A tryptophan closes the chain of TusB, a sulfurtransferase complex subunit from Gammaproteobacteria. It sits beside a phenylalanine in a site made of helices, strands and loops, and our binder for that site is a 120-residue nanobody. All structures and outcomes here are computed, and none was measured by experiment.

Target: MTGRVHVLSKAPDHPRHQRCLTMLGPGDTLVLTATALKRLAHREPLDGVQAGRILALTEAPENLTLPPGCTAITHAAFVEQVLTAHQPVFW

Starting nanobody: QVQLVESGGGLVQPGGSLRLSCAASGFTFSDHPMSWVRQAPGEGFEWVSSITEDGTAYDGDSAKGRFTTSRDDAKNTLYLQMSNLQPEDTGVYYCATFLESEDQDSKFSWGQGTQVTVSS

Predicted complex (target, then binder):
């Protein structure tokens, strides 16, 4: 029942990007950093991803096209997610 | 090599004030948001405040109205001005940032911390 927070900082063509996505479950939270977002925002590669929440780390969501199903969080909220996570995973 | 070094902690009486500093090196300080977090003895970490690259500060519940976060990009230094300190503010204070790497593990980095003790 306990979900984990996964922090993905690799671009879509990096092996860890796809590996991260395959490891997600419905109770997990996925946080996409700026590097993971840059090329991702031009595609819809998150279809079928099993995370319960998908968050984009950005201070300026209005300057970025977010993938469908992705909600922006600030750096402050990101720090809180990491601090309260049971076992955060950094990819 | 990334370094974050906190300083300025100490022993103060309730109602007192302290100014914490965090000296940063090994990365482009001005390009990164920075945060203050703290840990009381026997407790988990608590977010205190964050400040964006352009200097906009966001305060946690514990900091609102009492603490002011600022940065000096010319000196690569983050500051936390604390006033009206109470015993509940006792703990180790860390500055922190998230550093991305395409080649290596990205990481959430923080320093060794500076002790703040508020005691009657």
């Amino acid at each position: 029942m306990t979900g984990r927070v996964h922090v993905l900082s690799k671009a879509p063509d990096h092996p860890r990007h796809q590996r991260c996505l395959t490891m997600l479950g419905p109770g997990d939270t996925l946080v996409l950093t700026a590097t993971a977002l840059k090329r991702l925002a031009h595609r819809e590669p998150l279809d079928g991803v099993q995370a319960g929440r998908i968050l984009a780390l950005t201070e300026a969501p209005e300057n970025l096209t977010l993938p469908p199903g992705c909600t922006a969080i600030t750096h402050a909220a990101f720090v809180e997610q990491v601090l309260t996570a049971h076992q955060p995973v950094f990819w | 090599q990334v370094q974050l070094v906190e300083s300025g902690g100490g022993l103060v009486q309730p109602g007192g004030s302290l100014r914490l500093s965090c000296a940063a090196s090994g990365f482009t300080f001005s390009d990164h948001p920075m945060s203050w977090v703290r840990q009381a003895p026997g407790e988990g970490f608590e977010w205190v405040s964050s400040i964006t690259e352009d200097g906009t500060a966001y305060d946690g519940d514990s900091a609102k109205g009492r603490f002011t976060t600022s940065r000096d990009d010319a000196k690569n230094t983050l500051y936390l001005q604390m006033s009206n300190l109470q015993p509940e503010d006792t703990g180790v204070y860390y500055c922190a940032t998230f550093l991305e790497s395409e080649d290596q593990d990205s990481k959430f980095s923080w320093g060794q911390g500076t002790q703040v003790t508020v005691s009657s």

Numbering runs sequentially along each chain, without an antibody scheme. At the start, the nanobody's framework residues V37, F45, W47 and W110 cover the target helix carrying A76, V79, E80 and L83. Its CDR3 loop reaches across the target's S9, K10, R16, T33 and F90, near that tryptophan, W91.

Each round makes several scripted edits to the nanobody and compares the result with the baseline, the best design so far.

## Round 1

Q: Does E102F/Q104K/D105P improve binding, or is it a liability?

A: It's a predicted liability. In the baseline's CDR3, E102 rests on target T35, Q104's backbone hydrogen-bonds to K10, and D105 forms a salt bridge with R16. The edits strip negative charge from a loop facing basic residues, but the variant has no reliable pose, so the cause stays open.

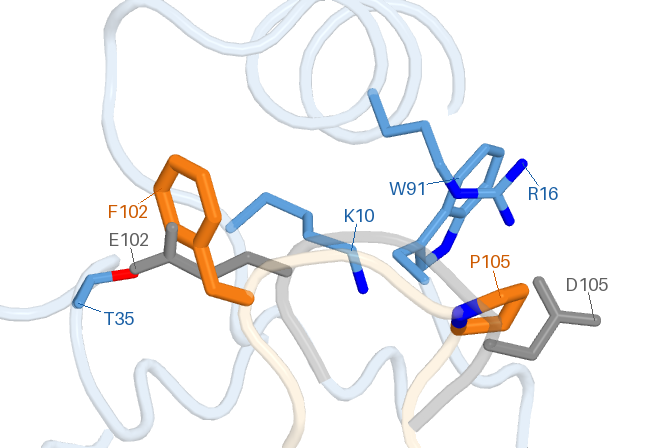
D105P and E102F near target K10, R16, T35 and W91, with old side chains gray, new ones orange and the target blue. These views use one predicted model apiece and draw its polar contacts as dashes; the discussion ignores those that don't recur across predictions.

## Round 2

Q: Would S50T/E100D/E102P hurt how this binder sticks to the target?

A: No, likely no real effect. T50 in CDR2 still touches target A76, the shorter D100 keeps the hydrogen bonds to target T33 and T35, and P102 still meets T35. Elsewhere, a backbone bond to target S9 appears and a contact with F78 goes. The baseline stays.

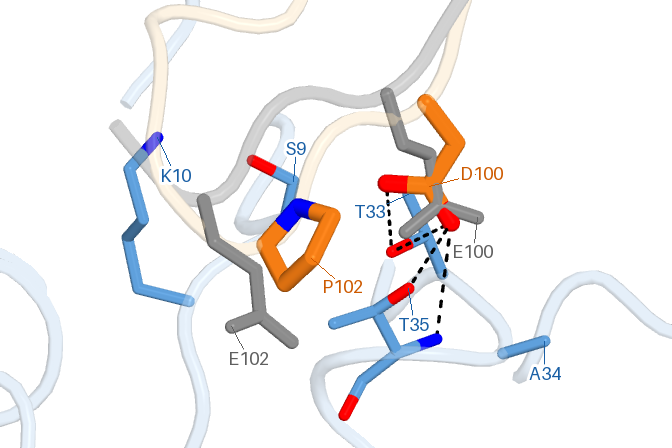
E100D and E102P beside target S9, K10, T33 and T35.

## Round 3

Q: Would you expect P33W/T52H/F98P to help this binder engage the target?

A: No, it should hinder engagement. P33 in CDR1 lies against target H75, T52 in CDR2 grazes E59, and F98 in CDR3 nestles among V7, T33, F78 and F90. Added bulk or a proline-constrained backbone could disturb that fit, though no dependable pose emerges to show it.

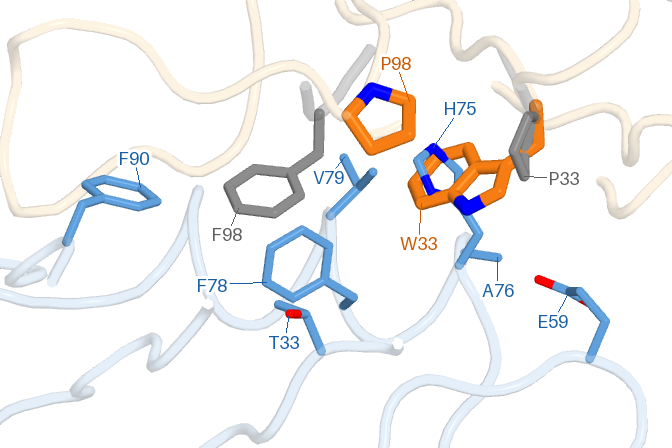
F98P and P33W laid onto the earlier design's pose, near target H75, F78 and F90.

## Round 4

Q: Is F98L/Q104E/S106P a gain for binding, or a liability?

A: It's a large predicted gain, and becomes the baseline. P106 trades serine's hydrogen bond to target S9 for packing against V7, S9, F90 and W91. The smaller L98 keeps only F78, while E104 retains the backbone bond to K10. The binder's D105 also gains a salt bridge to K10.

Proline's nonpolar ring plausibly suits this aromatic patch and may steady CDR3, but the three edits share the credit.

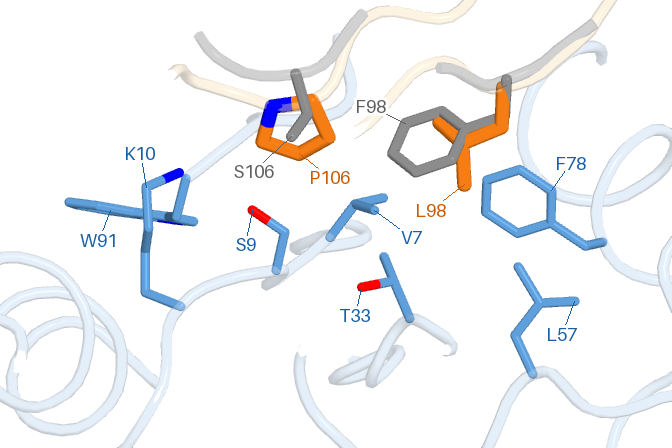
F98L and S106P among target V7, S9, F78 and W91.

## Round 5

Q: Would E100G/D103G/P106S weaken this binder's hold?

A: Yes, it's predicted to hurt badly. G100 loses glutamate's hydrogen bonds around target T33, A34 and T35. S106 bonds to S9 and touches F90, but gives up V7 and W91. Position 103 makes little contact either way, although the new glycines may loosen the loop.

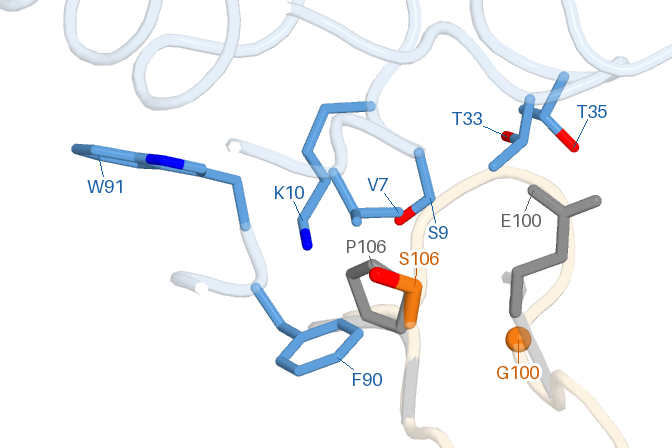
P106S and E100G near target S9, T33, T35 and F90.

## Round 6

Q: Should M34L/E100H/D105E help the binder engage?

A: No, it should hinder engagement severely. M34 in CDR1 only brushes target H75, whereas E100 bonds to T33 and T35, and D105 pairs with K10 and R16. Histidine changes shape and charge, and glutamate lengthens the reach. Without a trustworthy pose, we can't tell which matters.

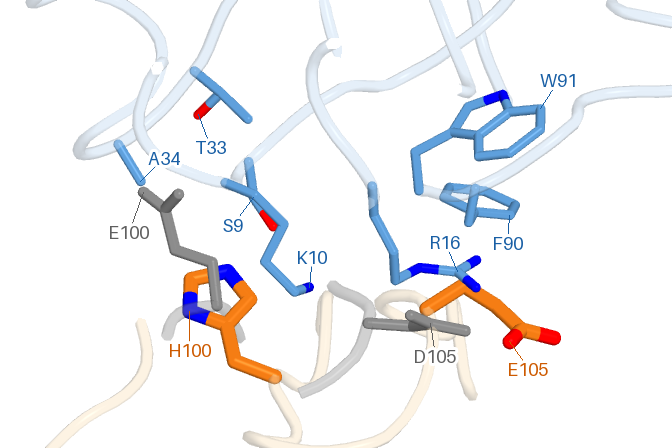
D105E and E100H near target K10, R16 and T33.

## Round 7

Q: Does P33I/Y58N/S101Y improve binding, or set it back?

A: It's a major predicted setback. The baseline's P33 contacts target H75, Y58 in CDR2 skims E59 and A76, and S101's backbone bonds to S9. The variant finds no convincing pose, and these modest contacts don't explain so large a drop.

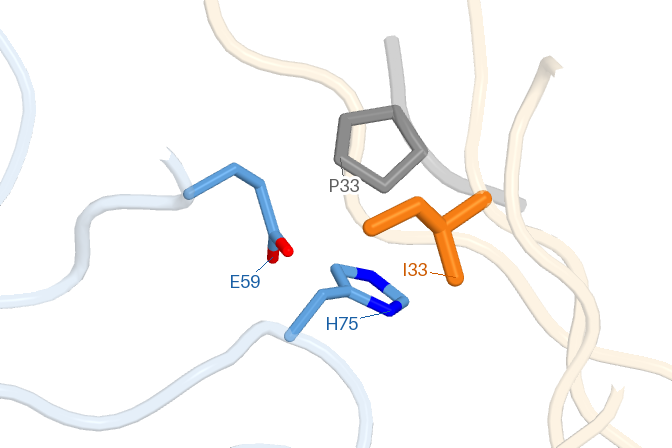
P33I beside target E59 and H75.

## Round 8

Q: Would Y58L/S101V/F108V hurt how the binder sticks?

A: Yes, it's predicted to hurt a lot. Y58 makes only glancing contact and S101 bonds through its backbone, but F108 in CDR3 lies against target V79, V82 and F90. Valine may be too short to span that hydrophobic surface, though the modelled pose is too uncertain to check.

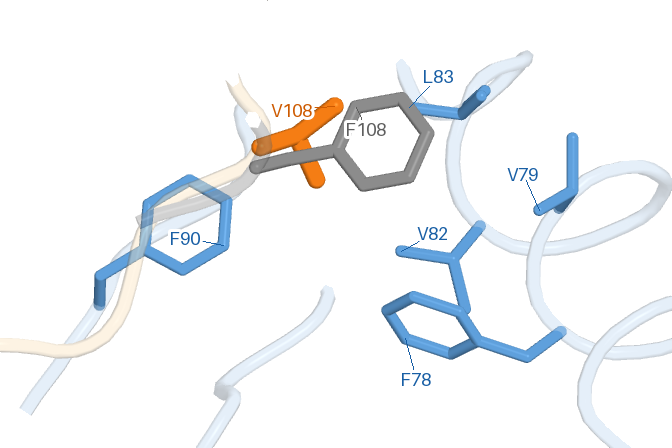
F108V facing target F78, V79, V82 and F90.

## Round 9

Q: Would you expect E100H/P106I/F108I to help engagement?

A: No, it should be much worse. The edits replace the acid bonded to target T33 and T35, the proline against F90 and W91, and the aromatic ring on V79 and V82. No reliable pose results. Isoleucine is hydrophobic too, so shape may matter as well as greasiness.

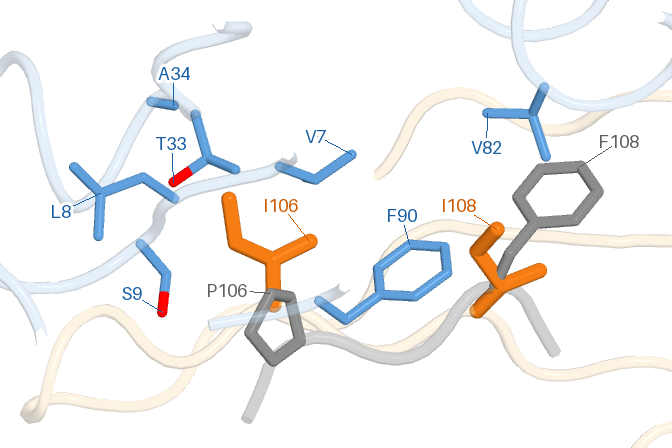
P106I and F108I laid onto the earlier design's pose, near target V7, S9, V82 and F90.

## Round 10

Q: Does E53T/E100Y/D105P improve binding, or is it a liability?

A: It improves predicted binding, and carries forward. In CDR2, E53 hardly touches the like-charged target E59, while T53 hydrogen-bonds to it through both side chain and backbone. Y100 gives up target T35 but keeps a bond to T33 and lays its ring on S9, T33 and A34. P105 exchanges the salt bridges to K10 and R16 for packing on R16, F90 and W91.

So those salt bridges appear dispensable here. D105P also featured in round 1's loss, which shows how little a combined result says about any one edit.

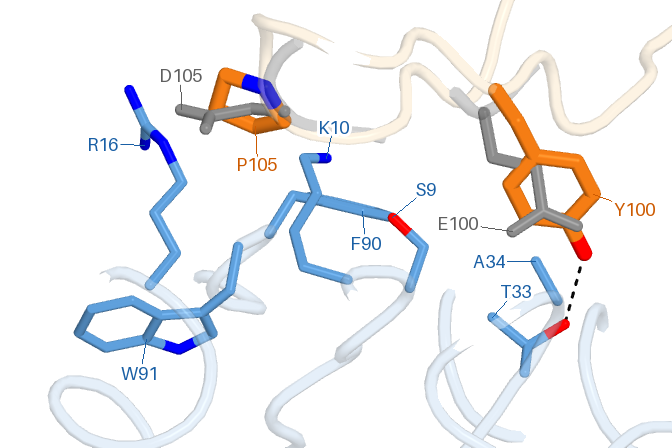
E100Y and D105P among target S9, R16, T33, F90 and W91.

## Round 11

Q: Would H32N/Y58E/K107I loosen the binder's grip?

A: No, it should help, and this becomes the baseline. Positions 32 in CDR1 and 107 in CDR3 have no steady target contact before or after, and E58 touches target A76 as tyrosine did. Elsewhere, L98 picks up target F90 and F108 picks up F78. The benefit may be indirect, since the edited residues' own contacts don't explain it.

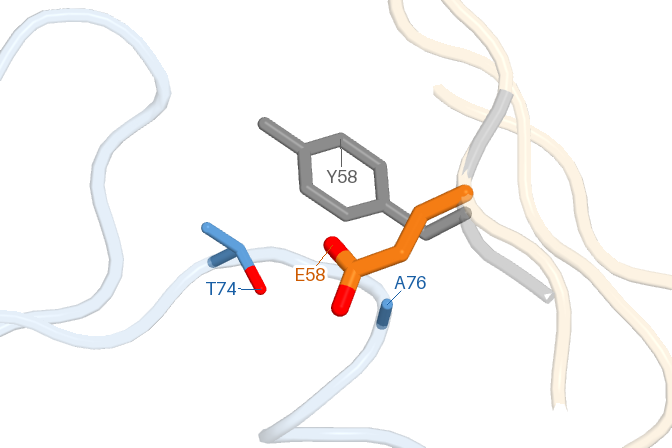
Y58E next to target T74 and A76.

## Round 12

Q: Would you expect T53D/Y100D/F108Y to help at this site?

A: No, it should hinder engagement sharply. D53 loses hold of target E59, plausibly through charge repulsion. D100 swaps the ring's packing on S9 and A34 for bonds to target T35, while keeping T33. Y108 brings a hydroxyl to a hydrophobic patch and loses V82. Aspartate at 100 was tolerated in round 2, but there it replaced glutamate.

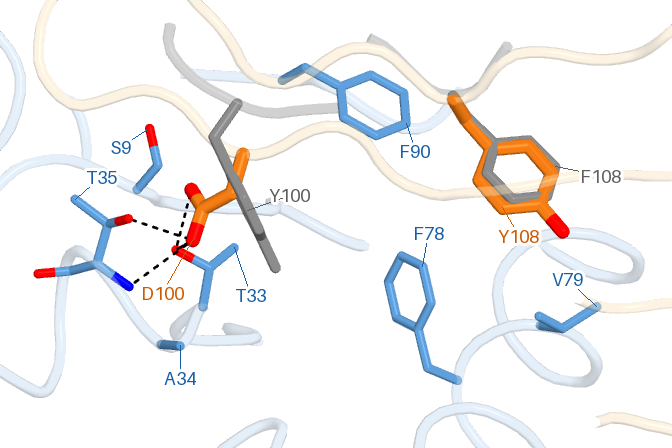
F108Y and Y100D near target T33, T35, F78 and F90.

## Round 13

Q: Is Y100I/E104W/P106Q an improvement, or a liability?

A: It's a serious predicted liability. I100 still touches target S9 and A34, but its side chain cannot hydrogen-bond to T33. W104 preserves the backbone bond to K10. Q106 makes new hydrogen bonds to V7 and S9 yet leaves W91, while the binder's P105 slips off F90 and D103 loses its backbone bond to R16. The added polar contacts apparently don't cover the losses.

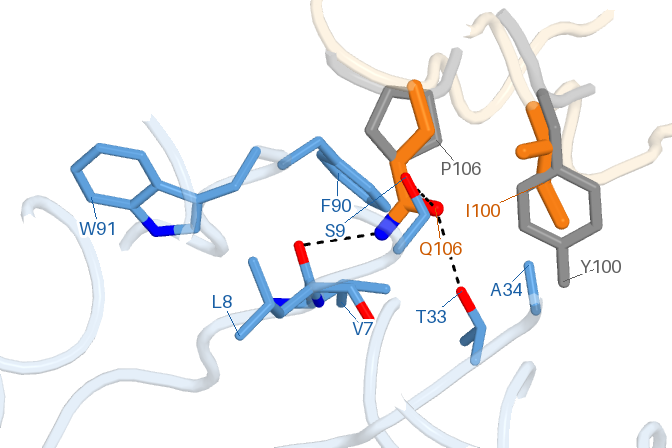
P106Q and Y100I near target V7, S9, T33 and W91.

## Round 14

Q: Would E104L/P105D/P106S hurt how this binder sticks?

A: Yes, it's predicted to hurt. L104 keeps the backbone bond to target K10, D105 forms a salt bridge with R16 while still touching F90 and W91, and S106 hydrogen-bonds to S9 and W91. That looks respectable, but position 106 stops packing on the aromatics and D103's bond to R16 goes. Removing both prolines may also leave CDR3 floppier.

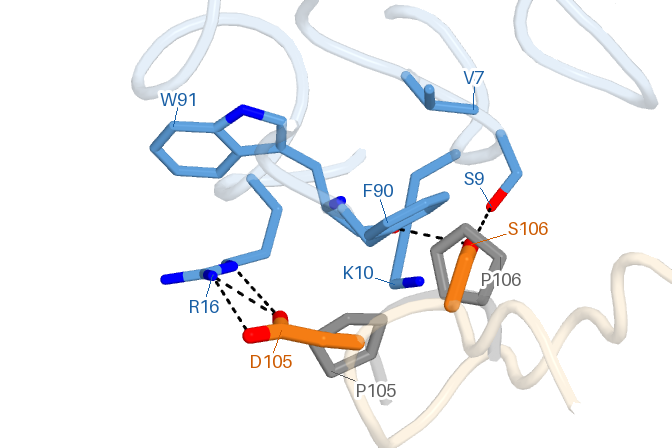
P106S and P105D by target S9, R16, F90 and W91.

## Round 15

Q: Should T53E/P105D/P106S help the binder engage?

A: No, it should hinder engagement greatly. E53 loses the hydrogen bonds to target E59, D105 keeps only a salt bridge to K10, and S106 merely grazes its neighbours. Backbone bonds from the binder's S101 and D103 vanish too. Round 14 makes the same proline edits with a smaller loss, which points toward T53E, although E104L also differs between them.

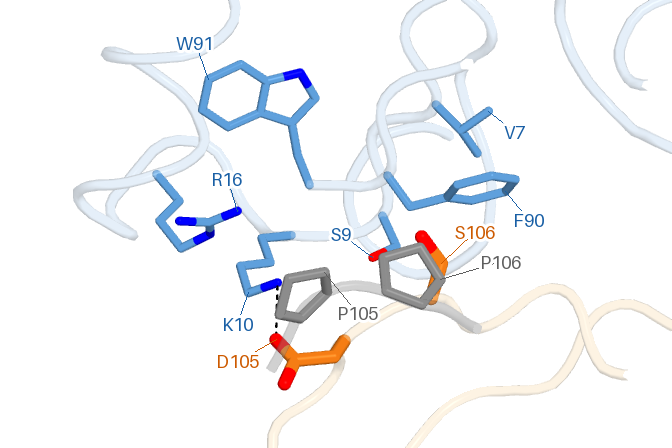
P106S and P105D near target K10, R16, F90 and W91.

## Round 16

Q: Does S50Y/T53R/P105F improve binding, or work against it?

A: It's predicted to work strongly against it. S50 sits on target A76, T53 bonds to E59, and P105 fits against R16, F90 and W91. Arginine might seem a natural partner for E59, but all three replacements are much larger. Crowding is a reasonable guess, with no credible pose to confirm it.

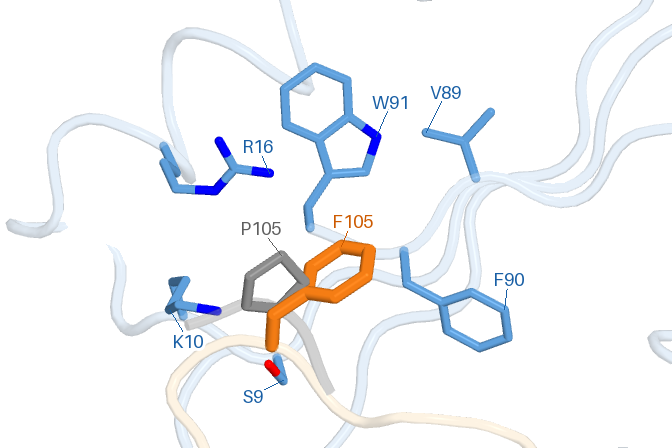
P105F near target R16, F90 and W91.

## Round 17

Q: Would L98F/P105Q/F108I hurt the binder's hold?

A: Yes, it's predicted to hurt heavily. L98, P105 and F108 all touch target F90 in the baseline, so these edits remodel its surroundings from several sides, and no reliable pose remains. The starting design accommodates F98, so that edit alone is an uncertain culprit.

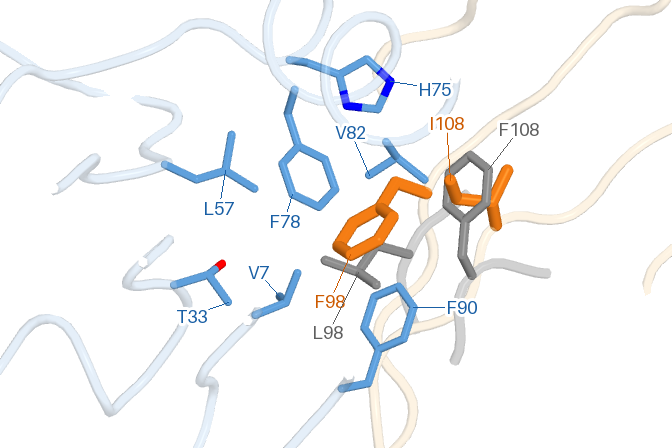
L98F and F108I around target F78, V82 and F90.

## What the predictions favor

The best design comes from round 11 and carries H32N/E53T/Y58E/F98L/E100Y/Q104E/D105P/S106P/K107I. Its modelled interface is confident, and it is predicted to bind far better than the start.

Final nanobody: QVQLVESGGGLVQPGGSLRLSCAASGFTFSDNPMSWVRQAPGEGFEWVSSITTDGTAEDGDSAKGRFTTSRDDAKNTLYLQMSNLQPEDTGVYYCATLLYSEDEPPIFSWGQGTQVTVSS

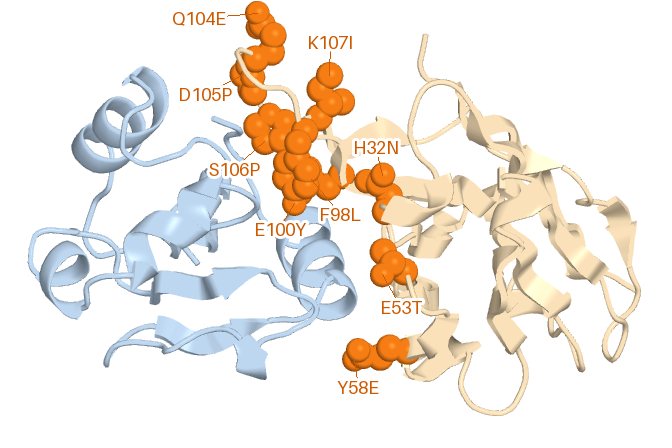
The final complex, with the target pale blue, the binder pale orange and side chains that differ from the start as orange spheres.

Because the edits come in groups, these preferences are inferences. Around target F90 and W91, the predictions favor compact, nonpolar rings, supplied by prolines at binder positions 105 and 106. The neighbouring F78, V79 and V82 surface suits phenylalanine at 108, with leucine at 98 alongside. The unedited framework residues V37, F45, W47 and W110 extend that hydrophobic cover along the helix to L83.

The polar edges call for well-placed hydrogen bonds. Tyrosine at binder position 100 both packs on and bonds to target T33, a small neutral threonine at 53 engages E59, and S35 bonds to H75. The backbone of binder residues 101 to 104 holds target K10, H14 and R16.

The predictions argue against an acid at 53 facing E59, replacing P106 or F108, and side chains at 100 that lose the bond to T33. They also discourage trading the prolines' packing for extra salt bridges or hydrogen bonds.